Target: a type II toxin-antitoxin system MqsR family toxin from Megamonas hypermegale (the sequence may be one domain of it). The binder is a nanobody, and both chains are numbered sequentially from their first residue. Every structure here is a computed model, and every effect on binding is an estimate from such models that no experiment has tested.

Target sequence: MSSIDDIEEFLCKVRVLIANNKFRFLKKRKKNMISLALLGLTPEDIPEIIAELRYENYSSGPEDDRDREDKNCIWVFGYQYEEYEIYIKLKITTEELLNISFHIAEYPMKYPHKN

Starting binder, the first parent sequence: DVQLVESGGGLVQAGGSLRLSCAASGFTFSTYLMYWGRQAPGKGREWVSGILGDGDATAYASSVKGRFTISRDNAKNTLYLQMNNLKPEDTALYYCVKSQSSSLAYPVRSPSSLYWGQGTQVTVSS

In silico complex, binder last:
């Protein structure tokens, strides 16, 4: 579990990358596109939502990306959008912010720093 | 020894301007992401603005966008925040932060790797 300081540093990096057009969303994941359709959103809406994340939205990470042998790079956040809770998984690569998951949460999420 | 020393705060009337400085030492300043945070009395911390090591990429909180400008002078190891059109809600202790790594891609490892300045007080009267 990360401290508030660690989360805020990660979110600073996230905001800088988004503001400078260094953002990529994984459209190939079916769950992502199905959820966007259900939410009435398009991929172009996603950066604004991610830039609004705060430390209260933190759920877990950093964790290893086992598929890529990358250590301590996977971060998970939850975001309330209307009546839905959105599961958001992020990774910073050498070049950009990668949004791996953006879909309706299948189970209630936990928020270690939310009051 | 990492040291971050903020200056340039003070009392100013609404609509006024201030320029904050953060003098950095003890690390390779030009390679680190730096940012400004602030904390108003009795409130939680708020991220204000960030800037990459080369100075080309910046970001701002929505509450300050268009009014504040972050910059850095890597030859002088100094981070700046130009604050224009100040409002009473900008009243806070402002502090600069050195990121934990020299690269955006490196994972955050430990809170002991973050370094904070002591802060400089900005007070905006109505």

### Candidate 1: G50L and P107S

G50 is in CDR2, where it lightly brushes target residues C12 and V16. P107 is in CDR3 and makes similarly slight contact with the target's K71, N72 and C73.

When G50L and P107S are introduced together into the parent sequence, predicted binding to the target declines by a large margin. The parent stays as it was.

The model no longer places the binder reliably, so there are no new contacts to read. Leucine is far bulkier than glycine and may not fit at position 50, but the pair doesn't show which mutation does the harm.

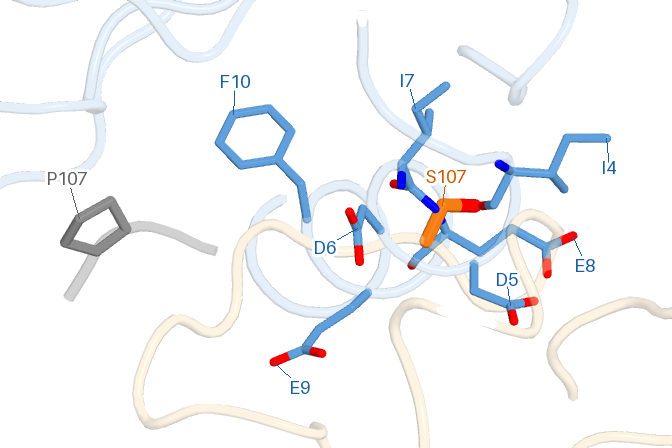
Close-up of P107S, with the variant laid onto the earlier design's pose near target residues D5, E8, E9 and F10; the old side chain is gray, the new one orange and the target blue. In every panel, a dashed line is a polar contact in that particular model; the discussion ignores those that don't recur across predictions.

### Candidate 2: L52S and S110T

L52, in CDR2, rests against the target's V16. S110, in CDR3, has no lasting contact with the target.

Engineered into the parent sequence, the L52S and S110T mutations roughly preserve predicted binding to the target. The parent is kept.

S52 loses the V16 contact, and T110 is as detached as the serine was. The likely reading is that L52's greasy contact with V16 contributes little here.

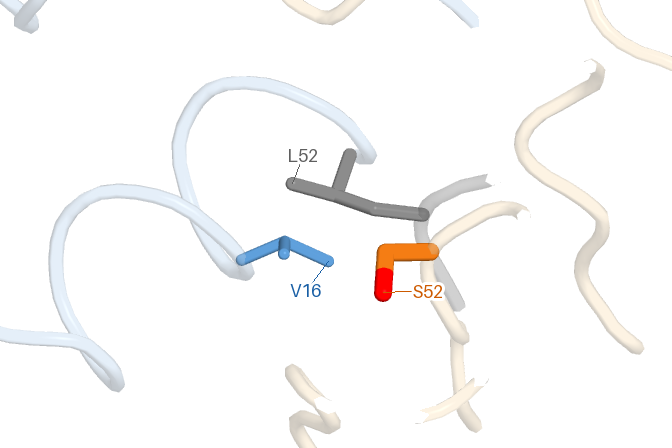
Close-up of L52S beside target residue V16.

### Candidate 3: S99L and A105V

Both residues are in CDR3. S99 sits against the target's E9, while A105 only grazes I92 and T93.

The S99L and A105V variant, set against the parent sequence, is predicted to be a stronger binder of the target. It becomes the new parent.

L99 now reaches E9, C12 and K13, and V105 sits against T94 and E95. Elsewhere, L104 gains contact with V16, S62 hydrogen-bonds to E52, and the backbone of R45 hydrogen-bonds to R54. Q100 gives up its side-chain hydrogen bonds to D6 and E9. The larger nonpolar side chains probably cover more of the target, though the two mutations aren't separated.

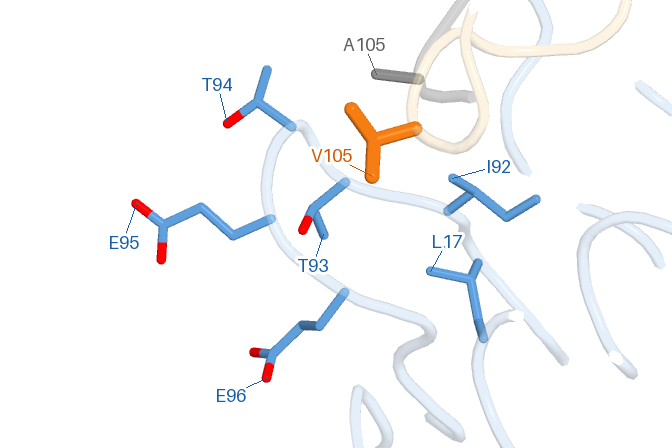
Close-up of A105V near target residues I92, T93, T94 and E95.

### Candidate 4: V108L and L114P

In the parent, V108 in CDR3 contacts the target's E9, F10 and W75. L114, near the end of the same loop, lies against D5 and E9.

Introducing V108L and L114P into the binder decreases its predicted affinity for the target. The parent is retained.

L108 loses all steady contact with the target, and P114 keeps D5 but not E9. Q100 regains a hydrogen bond to D6, while S101 loses its bond to K13 and V105 loses E95. The net loss of contact plausibly explains the decline, but not which mutation is responsible.

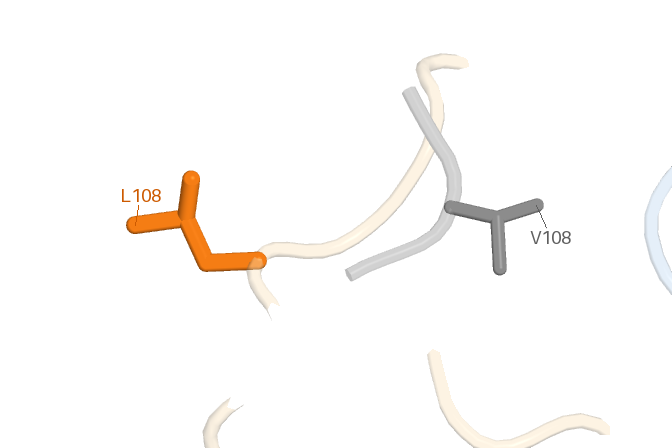
Close-up of V108L, with the old binder laid onto the new pose and no target residue close enough to be drawn.

### Candidate 5: L99F and S101N

L99 rests on the target's E9, C12 and K13. Its neighbor S101 hydrogen-bonds to E9 through its backbone and to K13 through its side chain.

In this binder, L99F together with S101N sharply reduces predicted binding. The parent carries on unchanged.

The model finds no dependable placement for this variant, so its contacts can't be compared. Both new side chains are larger than the ones they replace, and that may be too much for this tightly engaged stretch.

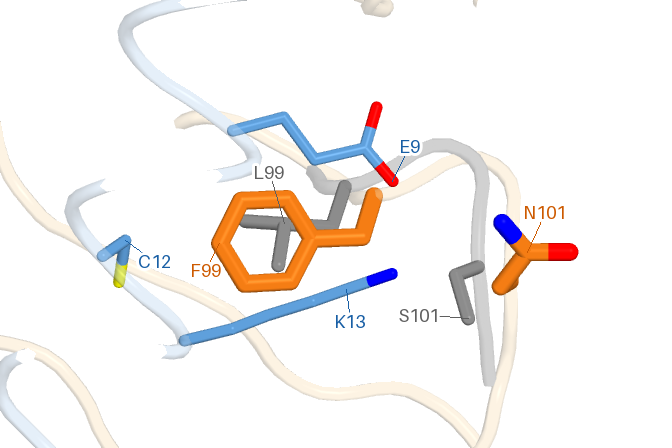
Close-up of L99F and S101N near target residues E9, C12 and K13.

### Candidate 6: V108P and S113G

V108 still touches the target's E9, F10 and W75 in the parent. S113, also in CDR3, has no steady contact.

Entry for the V108P and S113G variant of this binder. Predicted verdict: improved binder. It becomes the new parent.

P108 keeps only E9, and G113 comes just within reach of D5. Q100 recovers a hydrogen bond to D6, but L99 loses C12, S101 loses its bond to K13, and L104 loses V16. More contacts go than come, so the contacts don't explain this gain.

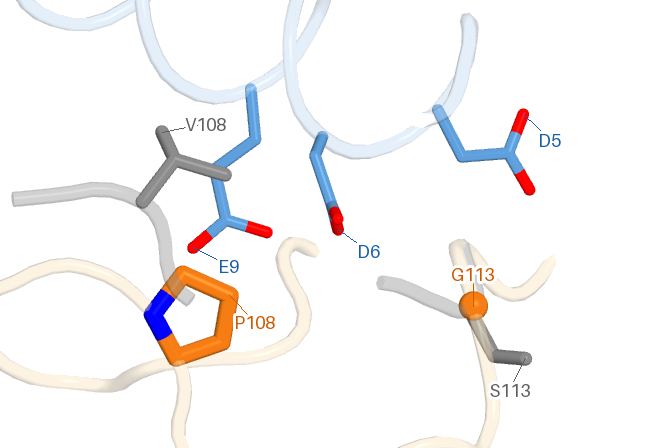
Close-up of V108P and S113G, with the old binder laid onto the new pose, near target residues D5, D6 and E9.

### Candidate 7: G55D and V105T

G55, in CDR2, doesn't steadily touch the target. V105 sits against the target's I92 and T93.

When G55D and V105T are introduced into the parent sequence, predicted binding to the target declines. The parent stays.

D55 makes no steady contact either, while T105 keeps I92 and T93 and adds T94. L99 regains C12, and S101 hydrogen-bonds to E9 and K13. On the other side, L33 loses K13 and A57 loses N20. These changes give no clear reason for the decline.

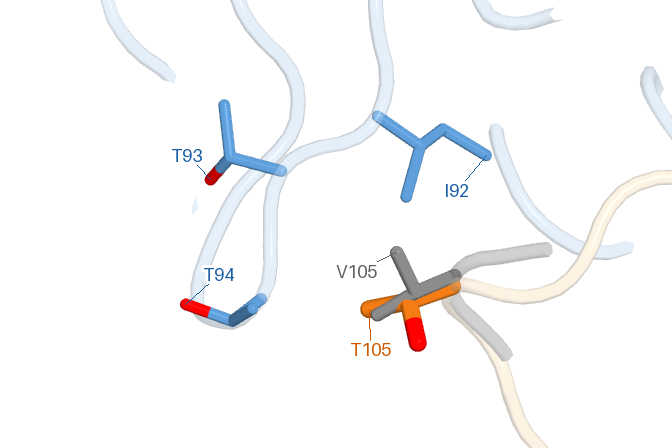
Close-up of V105T near target residues I92, T93 and T94.

### Candidate 8: L104F and L114R

L104, in CDR3, rests against the target's K13. L114 contacts D5 and also hydrogen-bonds to it through its backbone.

Engineered into the parent sequence, the L104F and L114R mutations are predicted to loosen binding to the target considerably. The parent is kept.

F104 actually touches more of the target: K13, L17 and I92. R114 forms salt bridges with D5 and D6. However, the backbone hydrogen bonds from S101 to E9 and from Y106 to K13 disappear, as does P108's contact with E9. The new charge pairing probably doesn't repay those losses.

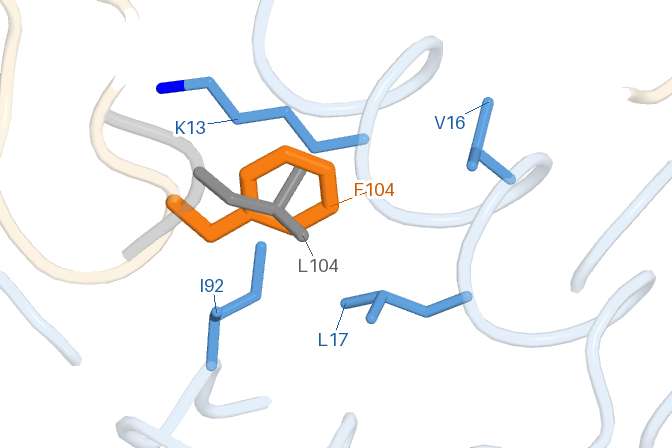
Close-up of L104F near target residues K13, V16, L17 and I92.

### Candidate 9: V105G and L114G

V105 covers the target's I92 and T93, and L114 holds D5 by both side-chain contact and a backbone hydrogen bond.

The V105G and L114G variant, set against the parent sequence, is predicted to be a much weaker binder of the target. The parent remains in place.

Both glycines only skim the target. The backbone hydrogen bonds from T58 to N20, and from S103 and Y106 to K13, are lost. New contacts from R45 to E8 and W116 to D5, plus a hydrogen bond from S101 to K13, don't offset this. Glycine has no side chain to cover the surface, which likely matters at one or both positions.

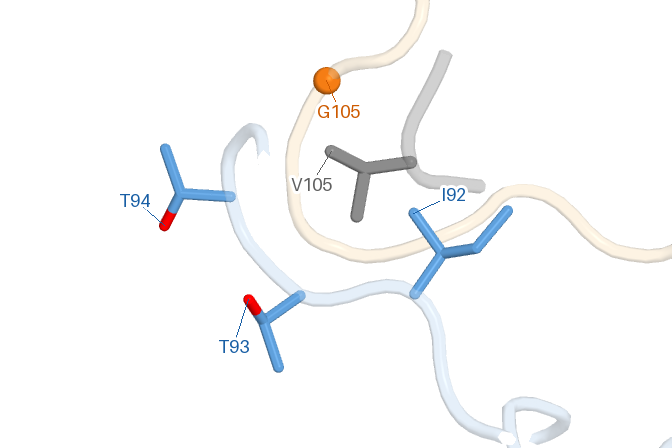
Close-up of V105G near target residues I92, T93 and T94.

### Candidate 10: V105T and Y106Q

V105 again starts on the target's I92 and T93. Y106 hydrogen-bonds to K13 through its backbone.

Introducing V105T and Y106Q into the binder leaves its predicted affinity for the target about unchanged. The parent isn't replaced.

T105 touches I92 and T94, and Q106 keeps the backbone bond to K13. L99 regains C12 and S101 gains hydrogen bonds to E9 and K13, while L33 loses both C12 and K13. Since position 106 bonds through its backbone, the swap of side chain is probably easy to absorb.

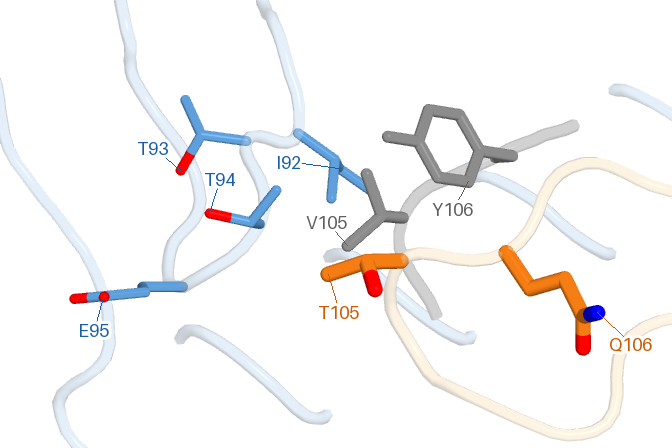
Close-up of V105T and Y106Q near target residues I92, T93, T94 and E95.

### Candidate 11: P108I and L114G

P108 rests against the target's E9. L114 has its contact and backbone hydrogen bond with D5.

In this binder, P108I with L114G is predicted to reduce binding strongly. The parent stands.

Neither I108 nor G114 keeps a steady contact with the target. R45 gains contact with E8 and S101 a hydrogen bond to K13, but losing both CDR3 contacts probably costs more.

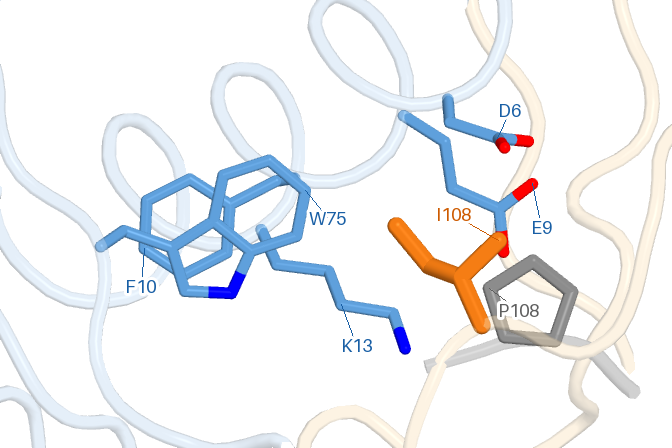
Close-up of P108I near target residues D6, E9, F10, K13 and W75.

### Candidate 12: Q100R and L114G

Q100, in CDR3, hydrogen-bonds to the target's D6 with its side chain and to E9 with its backbone. L114 is anchored at D5 as before.

Entry for the Q100R and L114G variant of this binder. Predicted verdict: badly impaired binder. The parent is unchanged.

R100 forms salt bridges with D6 and E9 and keeps the backbone bond to E9. G114 loses its hold on D5, and L33 loses K13. The added positive charge suits the acidic neighbors, yet it apparently can't make up for what is lost.

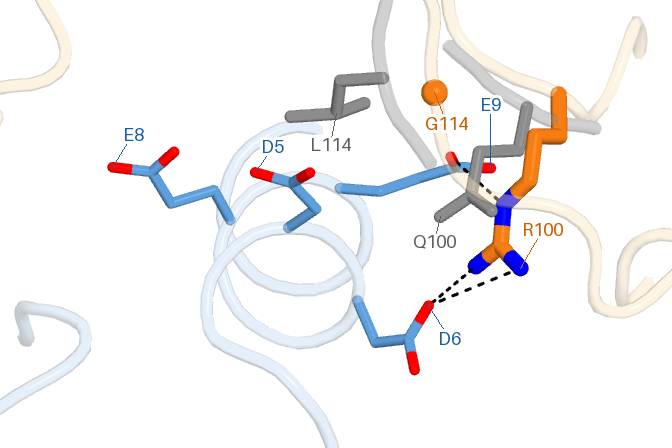
Close-up of Q100R and L114G near target residues D5, D6, E8 and E9.

### Candidate 13: A59M and V105L

A59, in CDR2, fits against the target's R15 and V16. V105 covers I92 and T93.

When A59M and V105L are introduced into the parent sequence, predicted binding to the target declines steeply. The parent is retained.

The binder can't be placed with any confidence, leaving no contacts to compare. Both mutations add bulk at positions already touching the target, so crowding is a reasonable suspicion at either one.

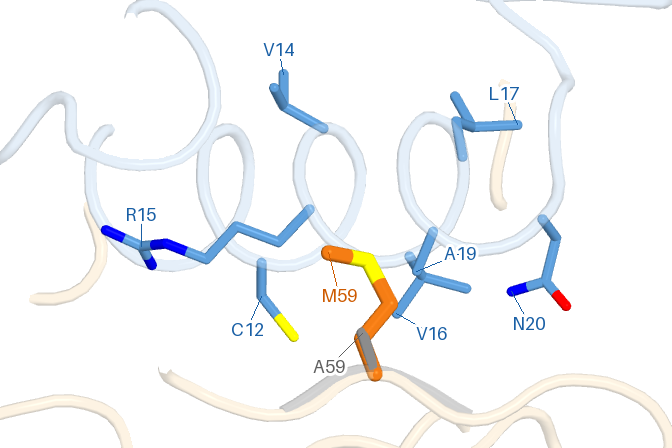
Close-up of A59M, with the variant laid onto the earlier design's pose, near target residues C12, R15, V16 and N20.

### Candidate 14: A59I and Q100R

A59 starts from the same contacts with the target's R15 and V16. Q100 bonds to D6 and E9.

Engineered into the parent sequence, the A59I and Q100R mutations are predicted to loosen binding to the target severely. The parent stays.

Again the model yields no trustworthy placement, so any salt bridges from R100 can't be assessed. Isoleucine is much larger than alanine and may crowd position 59, though Q100R could also contribute.

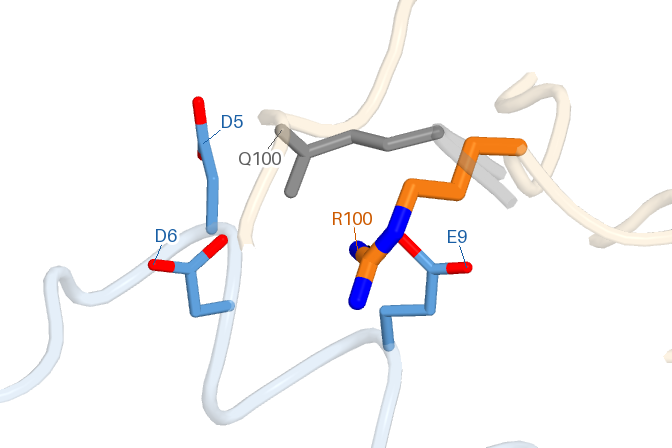
Close-up of Q100R near target residues D5, D6 and E9.

### Candidate 15: L52S and V105T

L52 rests on the target's V16, and V105 on I92 and T93.

The L52S and V105T variant, set against the parent sequence, is predicted to be a stronger binder of the target. It becomes the new parent.

S52 lets go of V16. T105 touches I92, T94 and E95, and its side chain hydrogen-bonds to the backbone of T94. L99 regains C12 and S101 bonds to E9 and K13, while L33 loses C12 and K13 and A57 loses N20. Threonine's polar group probably helps by adding that bond, but the share due to each mutation is unknown.

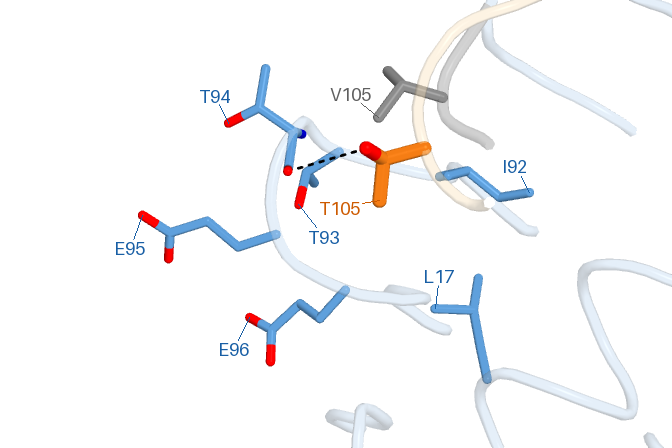
Close-up of V105T near target residues I92, T93, T94 and E95.

### The best design and what this target wants

The last parent sequence is the overall best. It differs from the start by L52S, S99L, A105T, V108P and S113G, and is predicted to bind far better.

Final binder: DVQLVESGGGLVQAGGSLRLSCAASGFTFSTYLMYWGRQAPGKGREWVSGISGDGDATAYASSVKGRFTISRDNAKNTLYLQMNNLKPEDTALYYCVKLQSSSLTYPPRSPSGLYWGQGTQVTVSS

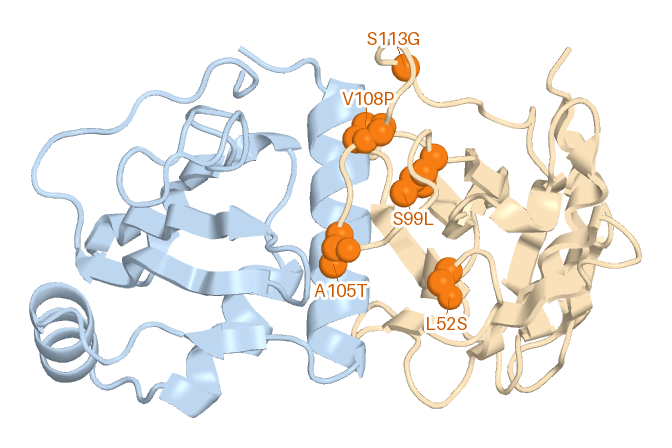
The whole final complex, with the target pale blue, the binder pale orange and the side chains that differ from the start shown as orange spheres.

CDR3 carries most of the modeled interface. The predictions favor leucine at 99, against the target's E9 and C12, and at 104, against K13, V16 and L17. Phenylalanine appears only in losing pairs at both.

Position 105 favors a mid-sized side chain near I92 and T94. Valine arrives in an improved pair, and threonine's results depend on its partner: worse, equal, then better. Glycine and the larger leucine both come with steep declines.

Keep L114 at D5 and E9: proline, arginine and glycine all fall in weakened pairs, though never alone. Proline looks best at 108, where leucine and isoleucine accompany losses.

In CDR2, keep A59 small, since methionine and isoleucine both coincide with a lost pose. Position 52 tolerates serine.

Finally, don't count on extra positive charge just because the target shows D5, D6, E8 and E9. R45 already pairs with E8, and arginine at 100 or 114 comes only with large predicted losses, even where salt bridges form.